Antibody binding to a bacterial tetratricopeptide repeat protein

The surface covered by this antibody Fv was mostly helical, with charged side chains surrounding aromatic and aliphatic patches. It belonged to a tetratricopeptide repeat protein from Calditrichota, possibly one domain of a longer chain.

Target sequence: MSEMLGNRYFLARQFDKALQYFETALEQAPDNYRIKKRLIICYVYVGQIERALSFFYDIVKVDPFIIINTDPYYDDCPCLDMIPDWESRLNGEASKKEIYETLGMLYLFCERKKSIEYFRKALNETSYKATINSILKRLNALNTMKSHL

Starting Fv: VH: EVQLQESGPSLVKPSQTLSLTCSVTGDSISSLYWSWIRKFPGNKLEYMGYISNDDFPEYHPSLKSRISITRDTSKNQYYLQLNSVTTEDTATYYCARISSYYWGQGTSVTVSS VL: DIVLTQSPATLSVTPGDSVSLSCRASQSFLFLLHWYQQKSHESPRLLIKYASLRFSGIPSRFSGSGSGTDFTLSINSVETEDFGMYFCQQGYQDLETFGGGTKLEIK

Computed backbone of the complex, before any changes:
């Protein structure tokens, strides 16, 4: 019920409402990675970047391929729409650390090399160096095939 | 459903090596993080260390000189070795997969002469 | 490197009381804080993850709050089955260490 309503609002791009239903659904299914992945997107949209980064890191500690294997079109991921908006903010007045962290997260759904590039830039700005270094360690170590799981 | 089960001796003499086995069913240990945690008689928990999918463990700094965590993916088991034990190593030992919140039932180990 | 300091060390209460348990970190680590309950002779039981998200089957009288360095576990109207040890655990580093614990006991 809660996951279905969350998915409905997610497809409608009402991420603030989707967020509420997904959090409720996760209480009942705490290992549901479909919900966790979509929660990252919802948190980014509503500007809760620290929560997004917390969920992102927890997934990457488990298995980065959970995010990497996302098909942006089949899985209806809005990352392709959100990335240009966040990239345009680099020309503005916003804090670069939050922008780099966010682009690092969003790009892992679409393009691993860009994700790594932005997380490296985030290291120079972030308050969360240990987390970002751990993410980078795991992403750089992906020389073996785990996507078949 | 994932299940973890500890096995090994309940009594070990000082200066010996404590060796424990965690047998895992319901999932493969070839990926994710697999941990050893212990609870002392005073109810303190210590995260001893883990082994990950890259087979490189990380250990609590106080244990680093005498601990080893290894795995055997063909048996779906992972292991704790704690060298040169003293009475201060008396504890209940748990294997766990913290990222998915699965814990073994624990095994009580006493170190005494 | 990360030190988790739990306070108080012991909290004596009567069933029906509401309580707050504190976990403080030596450095900021987002919302990567989890709360466990452990009763005698049992394995630790996850209560709260990501500072505020209740785990499956956890009663609504348990709630978590905080971020960064200051985290709180609240129990609204303590029940007799709630007595035992409570631990916070950080997920900020790969070595996910525990706090020293708070013992919740009957007054």

Structures and outcomes alike were computed, not measured: each change was judged by how a structure prediction model rated the interface. Residues are numbered sequentially along each chain, without an antibody numbering scheme. Each step modified, and was compared with, the incumbent, the best design up to that point.

Step 1. Light-chain Leu30Lys/Asp94Glu was computed to be highly unfavorable, and the model could no longer place the antibody reliably. Leu30, in CDR-L1, had rested against target Glu50, Leu53 and Tyr128, while Asp94, in CDR-L3, had formed a salt bridge with target Arg138. Charging a largely nonpolar contact or lengthening the acid could each have been responsible.

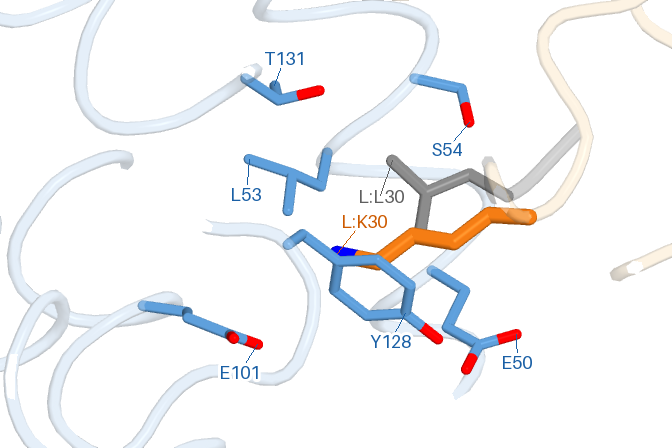
Light-chain Leu30Lys overlaid on the earlier pose near target Glu50, Leu53 and Tyr128, with the old side chain gray, the new one orange and target residues blue. In every panel, a dashed line is a polar contact in that particular model; only those that persist from model to model count as bonds in the text.

Step 2. Heavy-chain Tyr33Arg with light-chain Tyr50Thr/Gly91Ile was far less likely to bind, by the model, which found no dependable arrangement. Arginine brought positive charge to a CDR-H1 position that had hydrogen-bonded to target Arg138. Threonine probably could not match the reach of Tyr50 from CDR-L2 to target Phe55 and Asp58, and isoleucine added bulk where the Gly91 backbone had bonded to target Lys61.

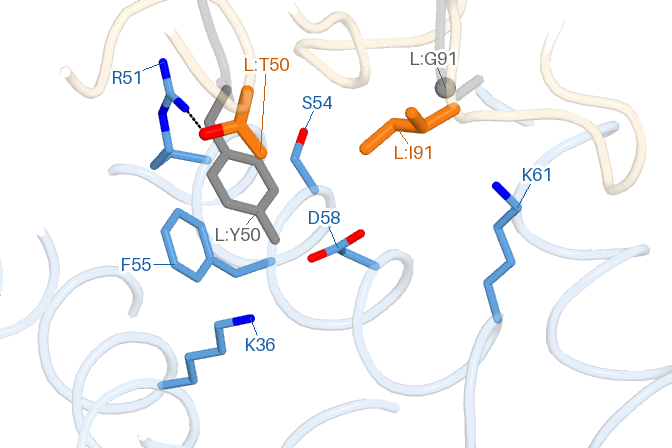
Light-chain Tyr50Thr/Gly91Ile with target Phe55, Asp58 and Lys61.

Step 3. Heavy-chain Asn53Tyr with light-chain Leu32Tyr/Asp94Leu was predicted to impair binding severely, leaving the pose uncertain. Asn53 had made no stable contact. Leu32 had nestled against target Ser54 and Tyr57, where a ring may have been too large, and leucine at 94 could not pair with target Arg138.

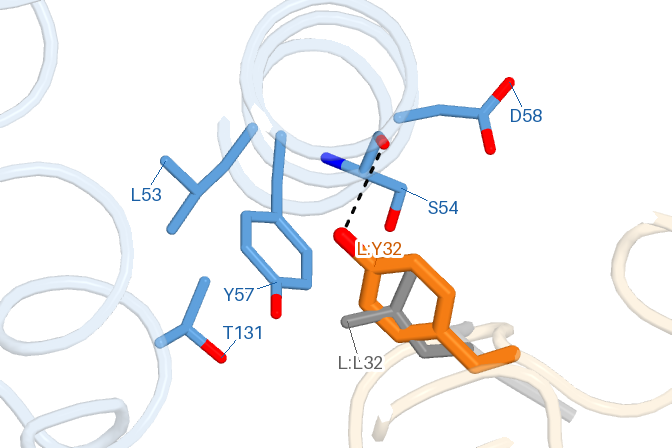
Light-chain Leu32Tyr with target Ser54 and Tyr57.

Step 4. Light-chain Leu32Ser/Glu96Gln also proved strongly unfavorable in the calculation, with no trustworthy complex. Serine offered little nonpolar surface to target Tyr57. Glutamine kept the shape of Glu96, in CDR-L3, but lacked the charge for its salt bridge with target Lys61.

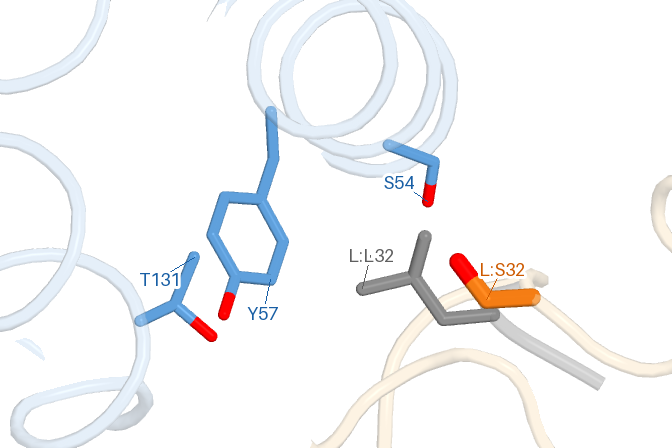
Light-chain Leu32Ser with target Ser54 and Tyr57.

Step 5. With heavy-chain Ser100Ile and light-chain Leu32Ile, the model made binding much less likely and settled on no pose. Ser100, in CDR-H3, had lacked a steady partner. Isoleucine branches nearer the backbone than leucine and may have fitted poorly against target Ser54 and Tyr57, though the heavy-chain substitution could also have interfered.

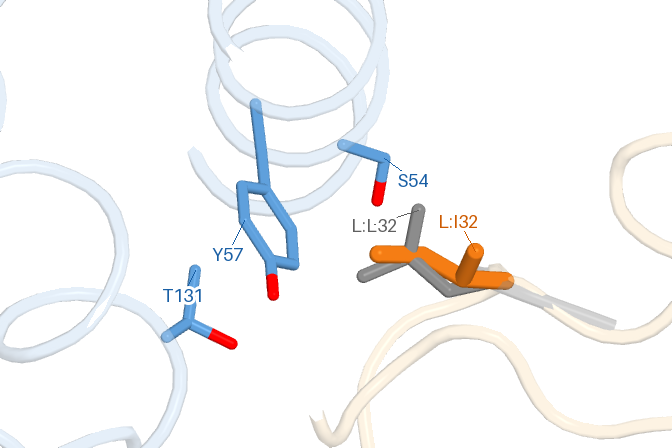
Light-chain Leu32Ile beside target Ser54, Tyr57 and Thr131.

Step 6. Heavy-chain Ser99His with light-chain Leu32Tyr/Tyr92Phe sharply impaired predicted binding, and placement was again unreliable. Ser99 had made no lasting contact. Tyr92 had lain against target Ala130 and Thr131 and bonded through its backbone to target Tyr57. Phenylalanine could in principle do both, making the larger residue at 32 a plausible suspect.

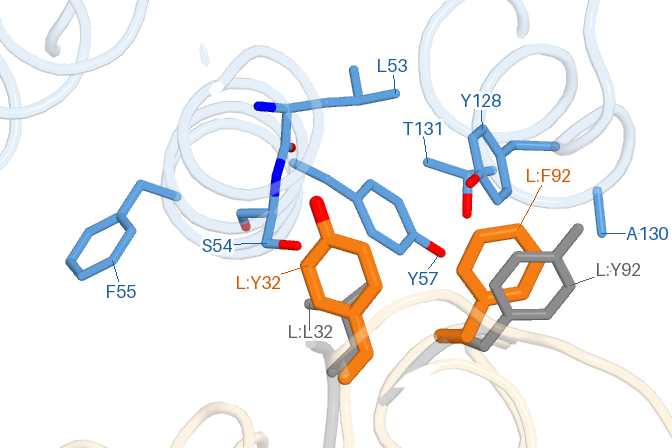
Light-chain Leu32Tyr/Tyr92Phe overlaid on the earlier pose near target Tyr57, Ala130 and Thr131.

Step 7. Light-chain Gly91Leu/Gln93Asp/Glu96Trp was computed to be very unfavorable and gave no credible docking. All three original residues had met target Lys61: Gly91 through its backbone, Gln93 glancingly and Glu96 by a salt bridge. The new acid apparently could not compensate for two bulky side chains and the loss of the original charge.

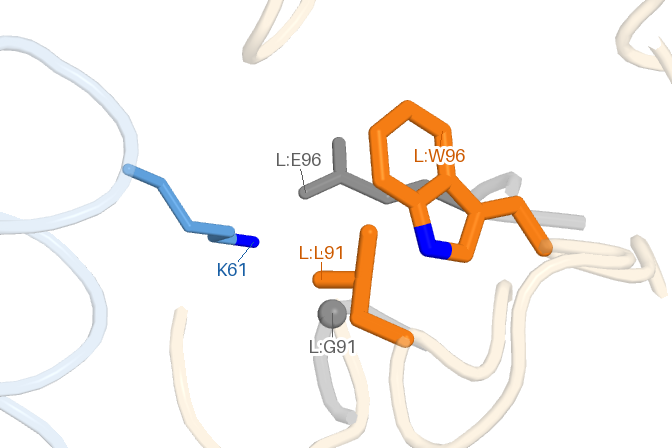
Light-chain Gly91Leu/Glu96Trp overlaid on the earlier pose at target Lys61.

Step 8. The model rated light-chain Phe31Arg/Leu32Met/Tyr50Trp far less likely to bind and could not orient it with confidence. Phe31 had leaned on target Glu50 and Arg51, where arginine risked repulsion from the latter. Methionine reshaped the contact with target Ser54 and Tyr57, while tryptophan lacked the hydroxyl available for bonding to target Asp58.

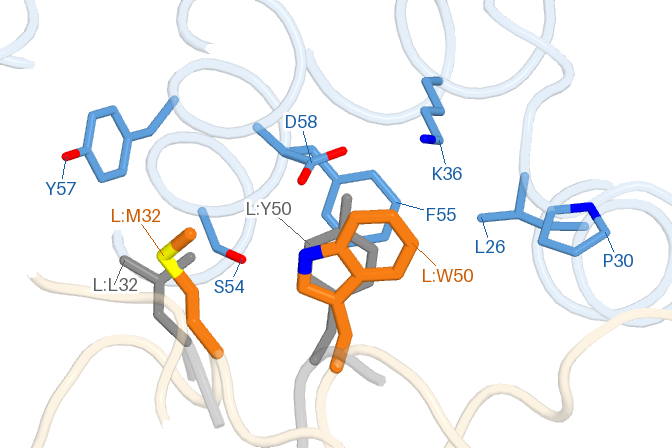
Light-chain Leu32Met/Tyr50Trp with target Ser54, Phe55, Tyr57 and Asp58.

Step 9. Light-chain Leu32Ser/Ser56Ala was predicted to impair binding greatly, with the complex poorly defined. Ser56 had bonded backbone to backbone with target Glu27, which alanine should also permit. Suspicion therefore fell on the lost leucine packing, although position 32 was never changed alone.

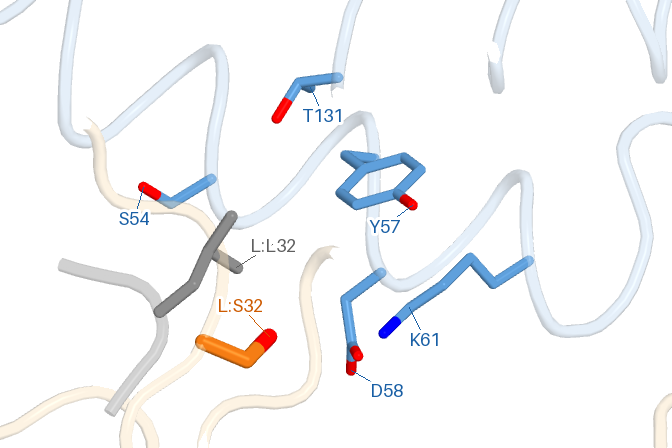
Light-chain Leu32Ser overlaid on the earlier pose near target Ser54 and Tyr57.

Step 10. Heavy-chain Tyr33Leu/Tyr102Phe with light-chain Phe55Met was predicted to improve binding and became the incumbent. Position 33 exchanged its hydrogen bond to target Arg138 for packing against target Lys61 and Val62, whose hydrocarbon portions suit leucine. Heavy-chain Tyr50 now bonded to Arg138, and heavy-chain Glu58 paired with target Lys137. Phe102 lost a marginal contact with target Asp31, while Met55 still touched target Pro30. The gain could not be assigned to one substitution.

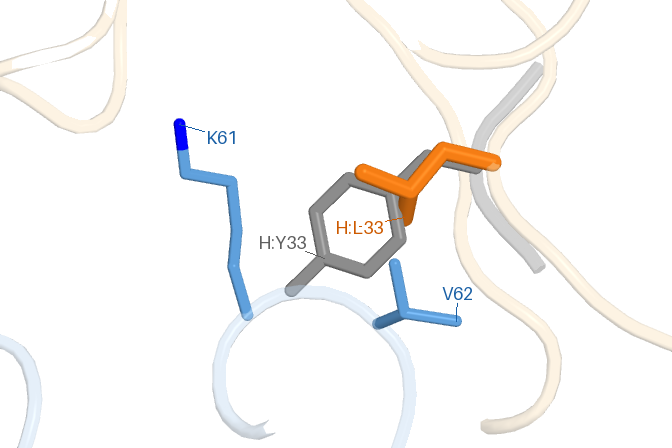
Heavy-chain Tyr33Leu at target Lys61 and Val62, with the old binder overlaid on the new pose.

Step 11. Light-chain Ser52Thr/Arg54Ser, in CDR-L2, was computed to be favorable and was carried forward. Thr52 hydrogen-bonded to target Arg51, which serine had only grazed, while position 54 still just brushed target Glu27. Light-chain Leu53 gained contact with target Glu23. A better-seated loop may have outweighed the backbone bonds lost from light-chain Tyr92 and Asp94 to target Thr131 and Tyr57, respectively.

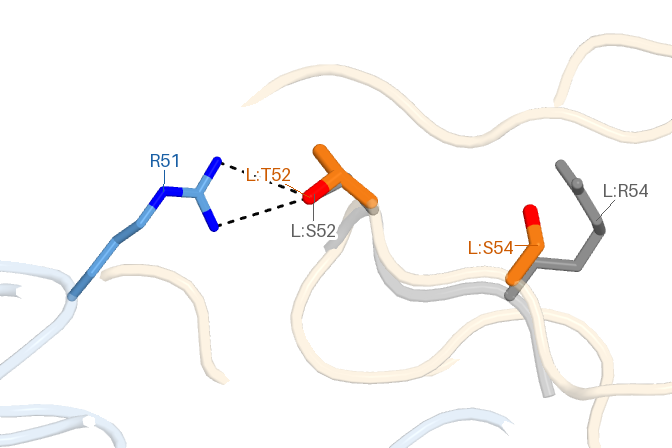
Light-chain Ser52Thr/Arg54Ser with target Arg51.

Step 12. Light-chain Tyr92Gly/Gln93Gly was more likely to bind, by the model, and replaced the incumbent. The ring's packing against target Ala130 and Thr131 disappeared, but the Gly92 backbone bonded to Thr131. Gly93 kept the backbone bond to target Lys61 and added one to target Tyr57. Light-chain Leu30 gained target Ser54 and Thr131, and light-chain Glu96 no longer sat close to the like-charged target Asp58, though light-chain Met55 lost target Pro30. The small, flexible glycines probably let CDR-L3 settle more comfortably.

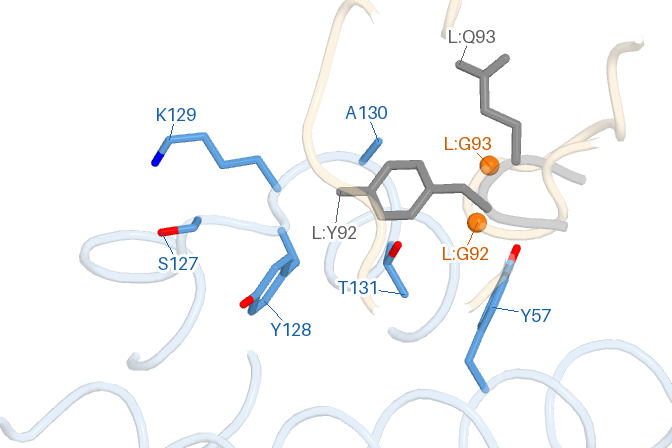
Light-chain Tyr92Gly/Gln93Gly with target Tyr57, Ala130 and Thr131.

Step 13. Heavy-chain Ser30Thr/Phe56Asp left predicted binding essentially unchanged, so the incumbent stayed. Neither position, in CDR-H1 and CDR-H2 respectively, engaged the target steadily before or after. The new acid found no partner, and renewed contact between light-chain Met55 and target Pro30 brought no evident benefit.

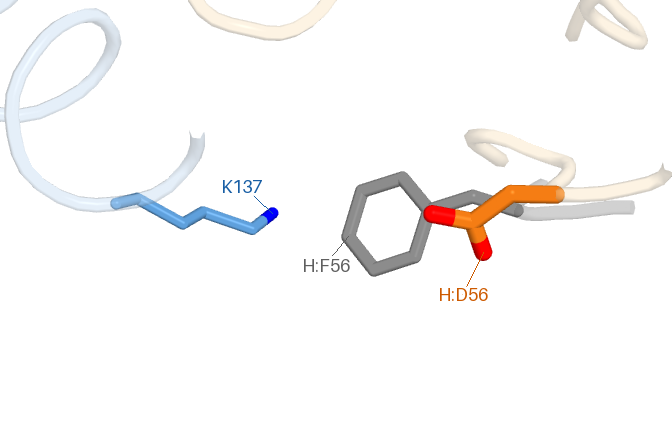
Heavy-chain Phe56Asp with target Lys137.

Step 14. Light-chain Gly92Tyr/Asp94Glu was computed to be unfavorable. Tyrosine again covered target Ala130 and Thr131, but light-chain Leu30 lost target Ser54 and Thr131, and light-chain Glu96 returned to the vicinity of target Asp58. Glu94 preserved the salt bridges to target Lys137 and Arg138 but missed aspartate's hydrogen bond to target Ser134, perhaps because of its extra length.

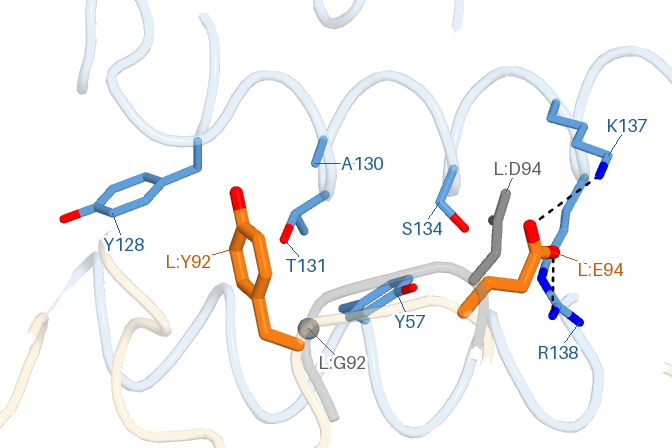
Light-chain Gly92Tyr/Asp94Glu with target Thr131, Ser134, Lys137 and Arg138.

Step 15. Heavy-chain Ile98His with light-chain Gly92Tyr impaired predicted binding heavily. In CDR-H3, isoleucine's packing against target Lys61 gave way to histidine bonding with target Asp58 and touching target Val62. Tyr92 contacted target Tyr128, Ala130 and Thr131, but its light-chain neighbors paid: Ser28 lost Tyr128, Leu30 lost Thr131 and Gly93 lost its bond to Lys61. The ring seemed to compete with them, although histidine may have shared the blame.

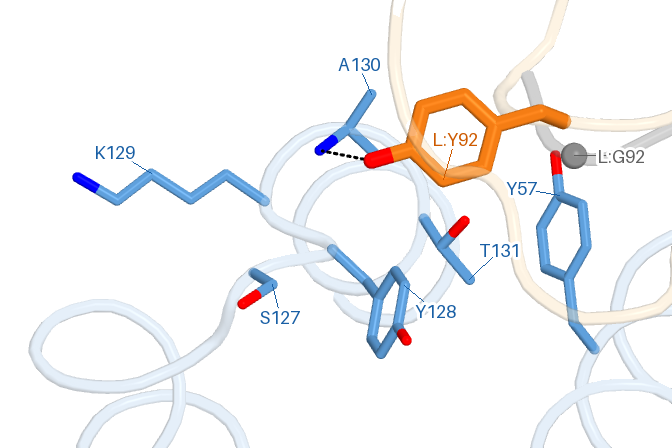
Light-chain Gly92Tyr with target Tyr128, Ala130 and Thr131.

Step 16. Heavy-chain Leu33Tyr/Pro57Thr with light-chain Asp94Glu was less likely to bind, by the model. Position 33 kept target Lys61 and Val62, and position 57 still had no steady partner. Glu94 held target Lys137 but let go of target Ser134 and Arg138, again suggesting that the shorter acid fitted better. Heavy-chain Phe56 gained contact with Arg138, while heavy-chain Ser99 lost its bond to target Asp31.

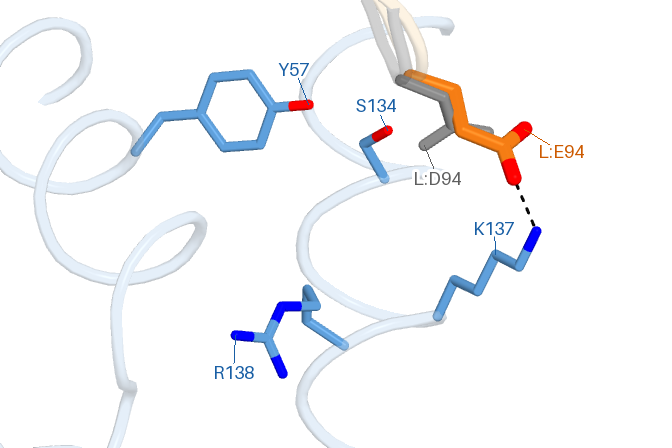
Light-chain Asp94Glu with target Ser134, Lys137 and Arg138.

Step 17. Heavy-chain Leu33Phe with light-chain Leu53Thr/Ser56Val was computed to be strongly unfavorable. Phenylalanine retained target Lys61 and Val62, but heavy-chain Ser99 again lost target Asp31. Leu53 had spanned target Glu23, Leu26 and Glu27, whereas the shorter threonine scarcely reached Glu27. Val56 touched Glu27 but gave up the backbone bond to it and the contact with target Gln28. A loosened CDR-L2 was a plausible cause.

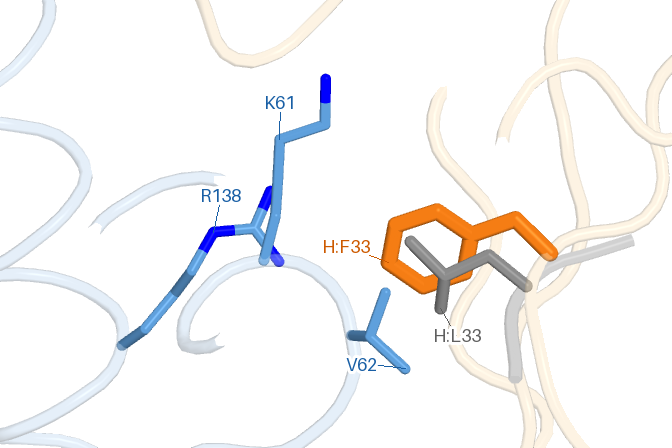
Heavy-chain Leu33Phe with target Lys61, Val62 and Arg138.

The best design was that of step 12, carrying heavy-chain Tyr33Leu/Tyr102Phe and light-chain Ser52Thr/Arg54Ser/Phe55Met/Tyr92Gly/Gln93Gly. Its interface was confidently modelled, and it was predicted to be far more likely to bind than the starting Fv.

Final Fv: VH: EVQLQESGPSLVKPSQTLSLTCSVTGDSISSLLWSWIRKFPGNKLEYMGYISNDDFPEYHPSLKSRISITRDTSKNQYYLQLNSVTTEDTATYYCARISSYFWGQGTSVTVSS VL: DIVLTQSPATLSVTPGDSVSLSCRASQSFLFLLHWYQQKSHESPRLLIKYATLSMSGIPSRFSGSGSGTDFTLSINSVETEDFGMYFCQQGGGDLETFGGGTKLEIK

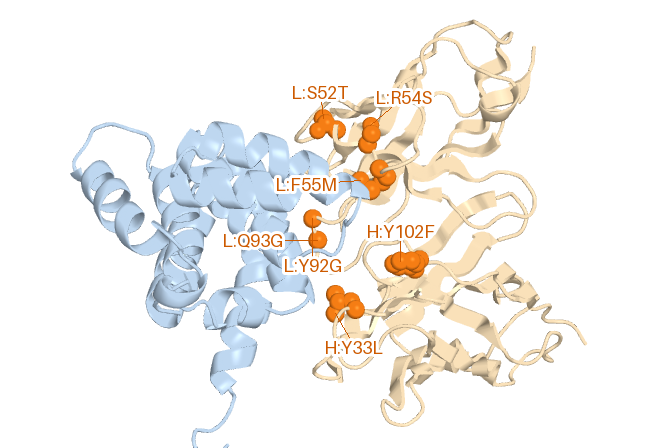
The whole final complex, with the target pale blue, the binder pale orange and side chains that differ from the start as orange spheres.

Because substitutions always came in groups, preferences at single positions remained inferences. The predictions favored nonpolar light-chain side chains along the target's helices: Leu30, Phe31 and Leu32 over the stretch from target Glu50 to Tyr57, and Leu53 against target Glu23, Leu26 and Glu27. Light-chain Tyr50 supplied a ring for target Phe55 and a hydroxyl for target Lys36 and Asp58, while light-chain Ser56 bonded to the target Glu27 backbone.

Around target Lys61, the model favored aliphatic heavy-chain Leu33 and Ile98, the charge of light-chain Glu96, and glycines at light-chain 91 to 93, with backbone bonds from that loop reaching target Tyr57, Lys61 and Thr131. The basic patch of target Lys137 and Arg138 was best served by light-chain Asp94, supported by heavy-chain Glu58 and Tyr50.

The predictions argued against replacing light-chain Leu32, even conservatively, adding bulk at light-chain 91 or 92, lengthening or neutralizing the CDR-L3 acids, shortening light-chain Leu53, or returning a ring to heavy-chain 33.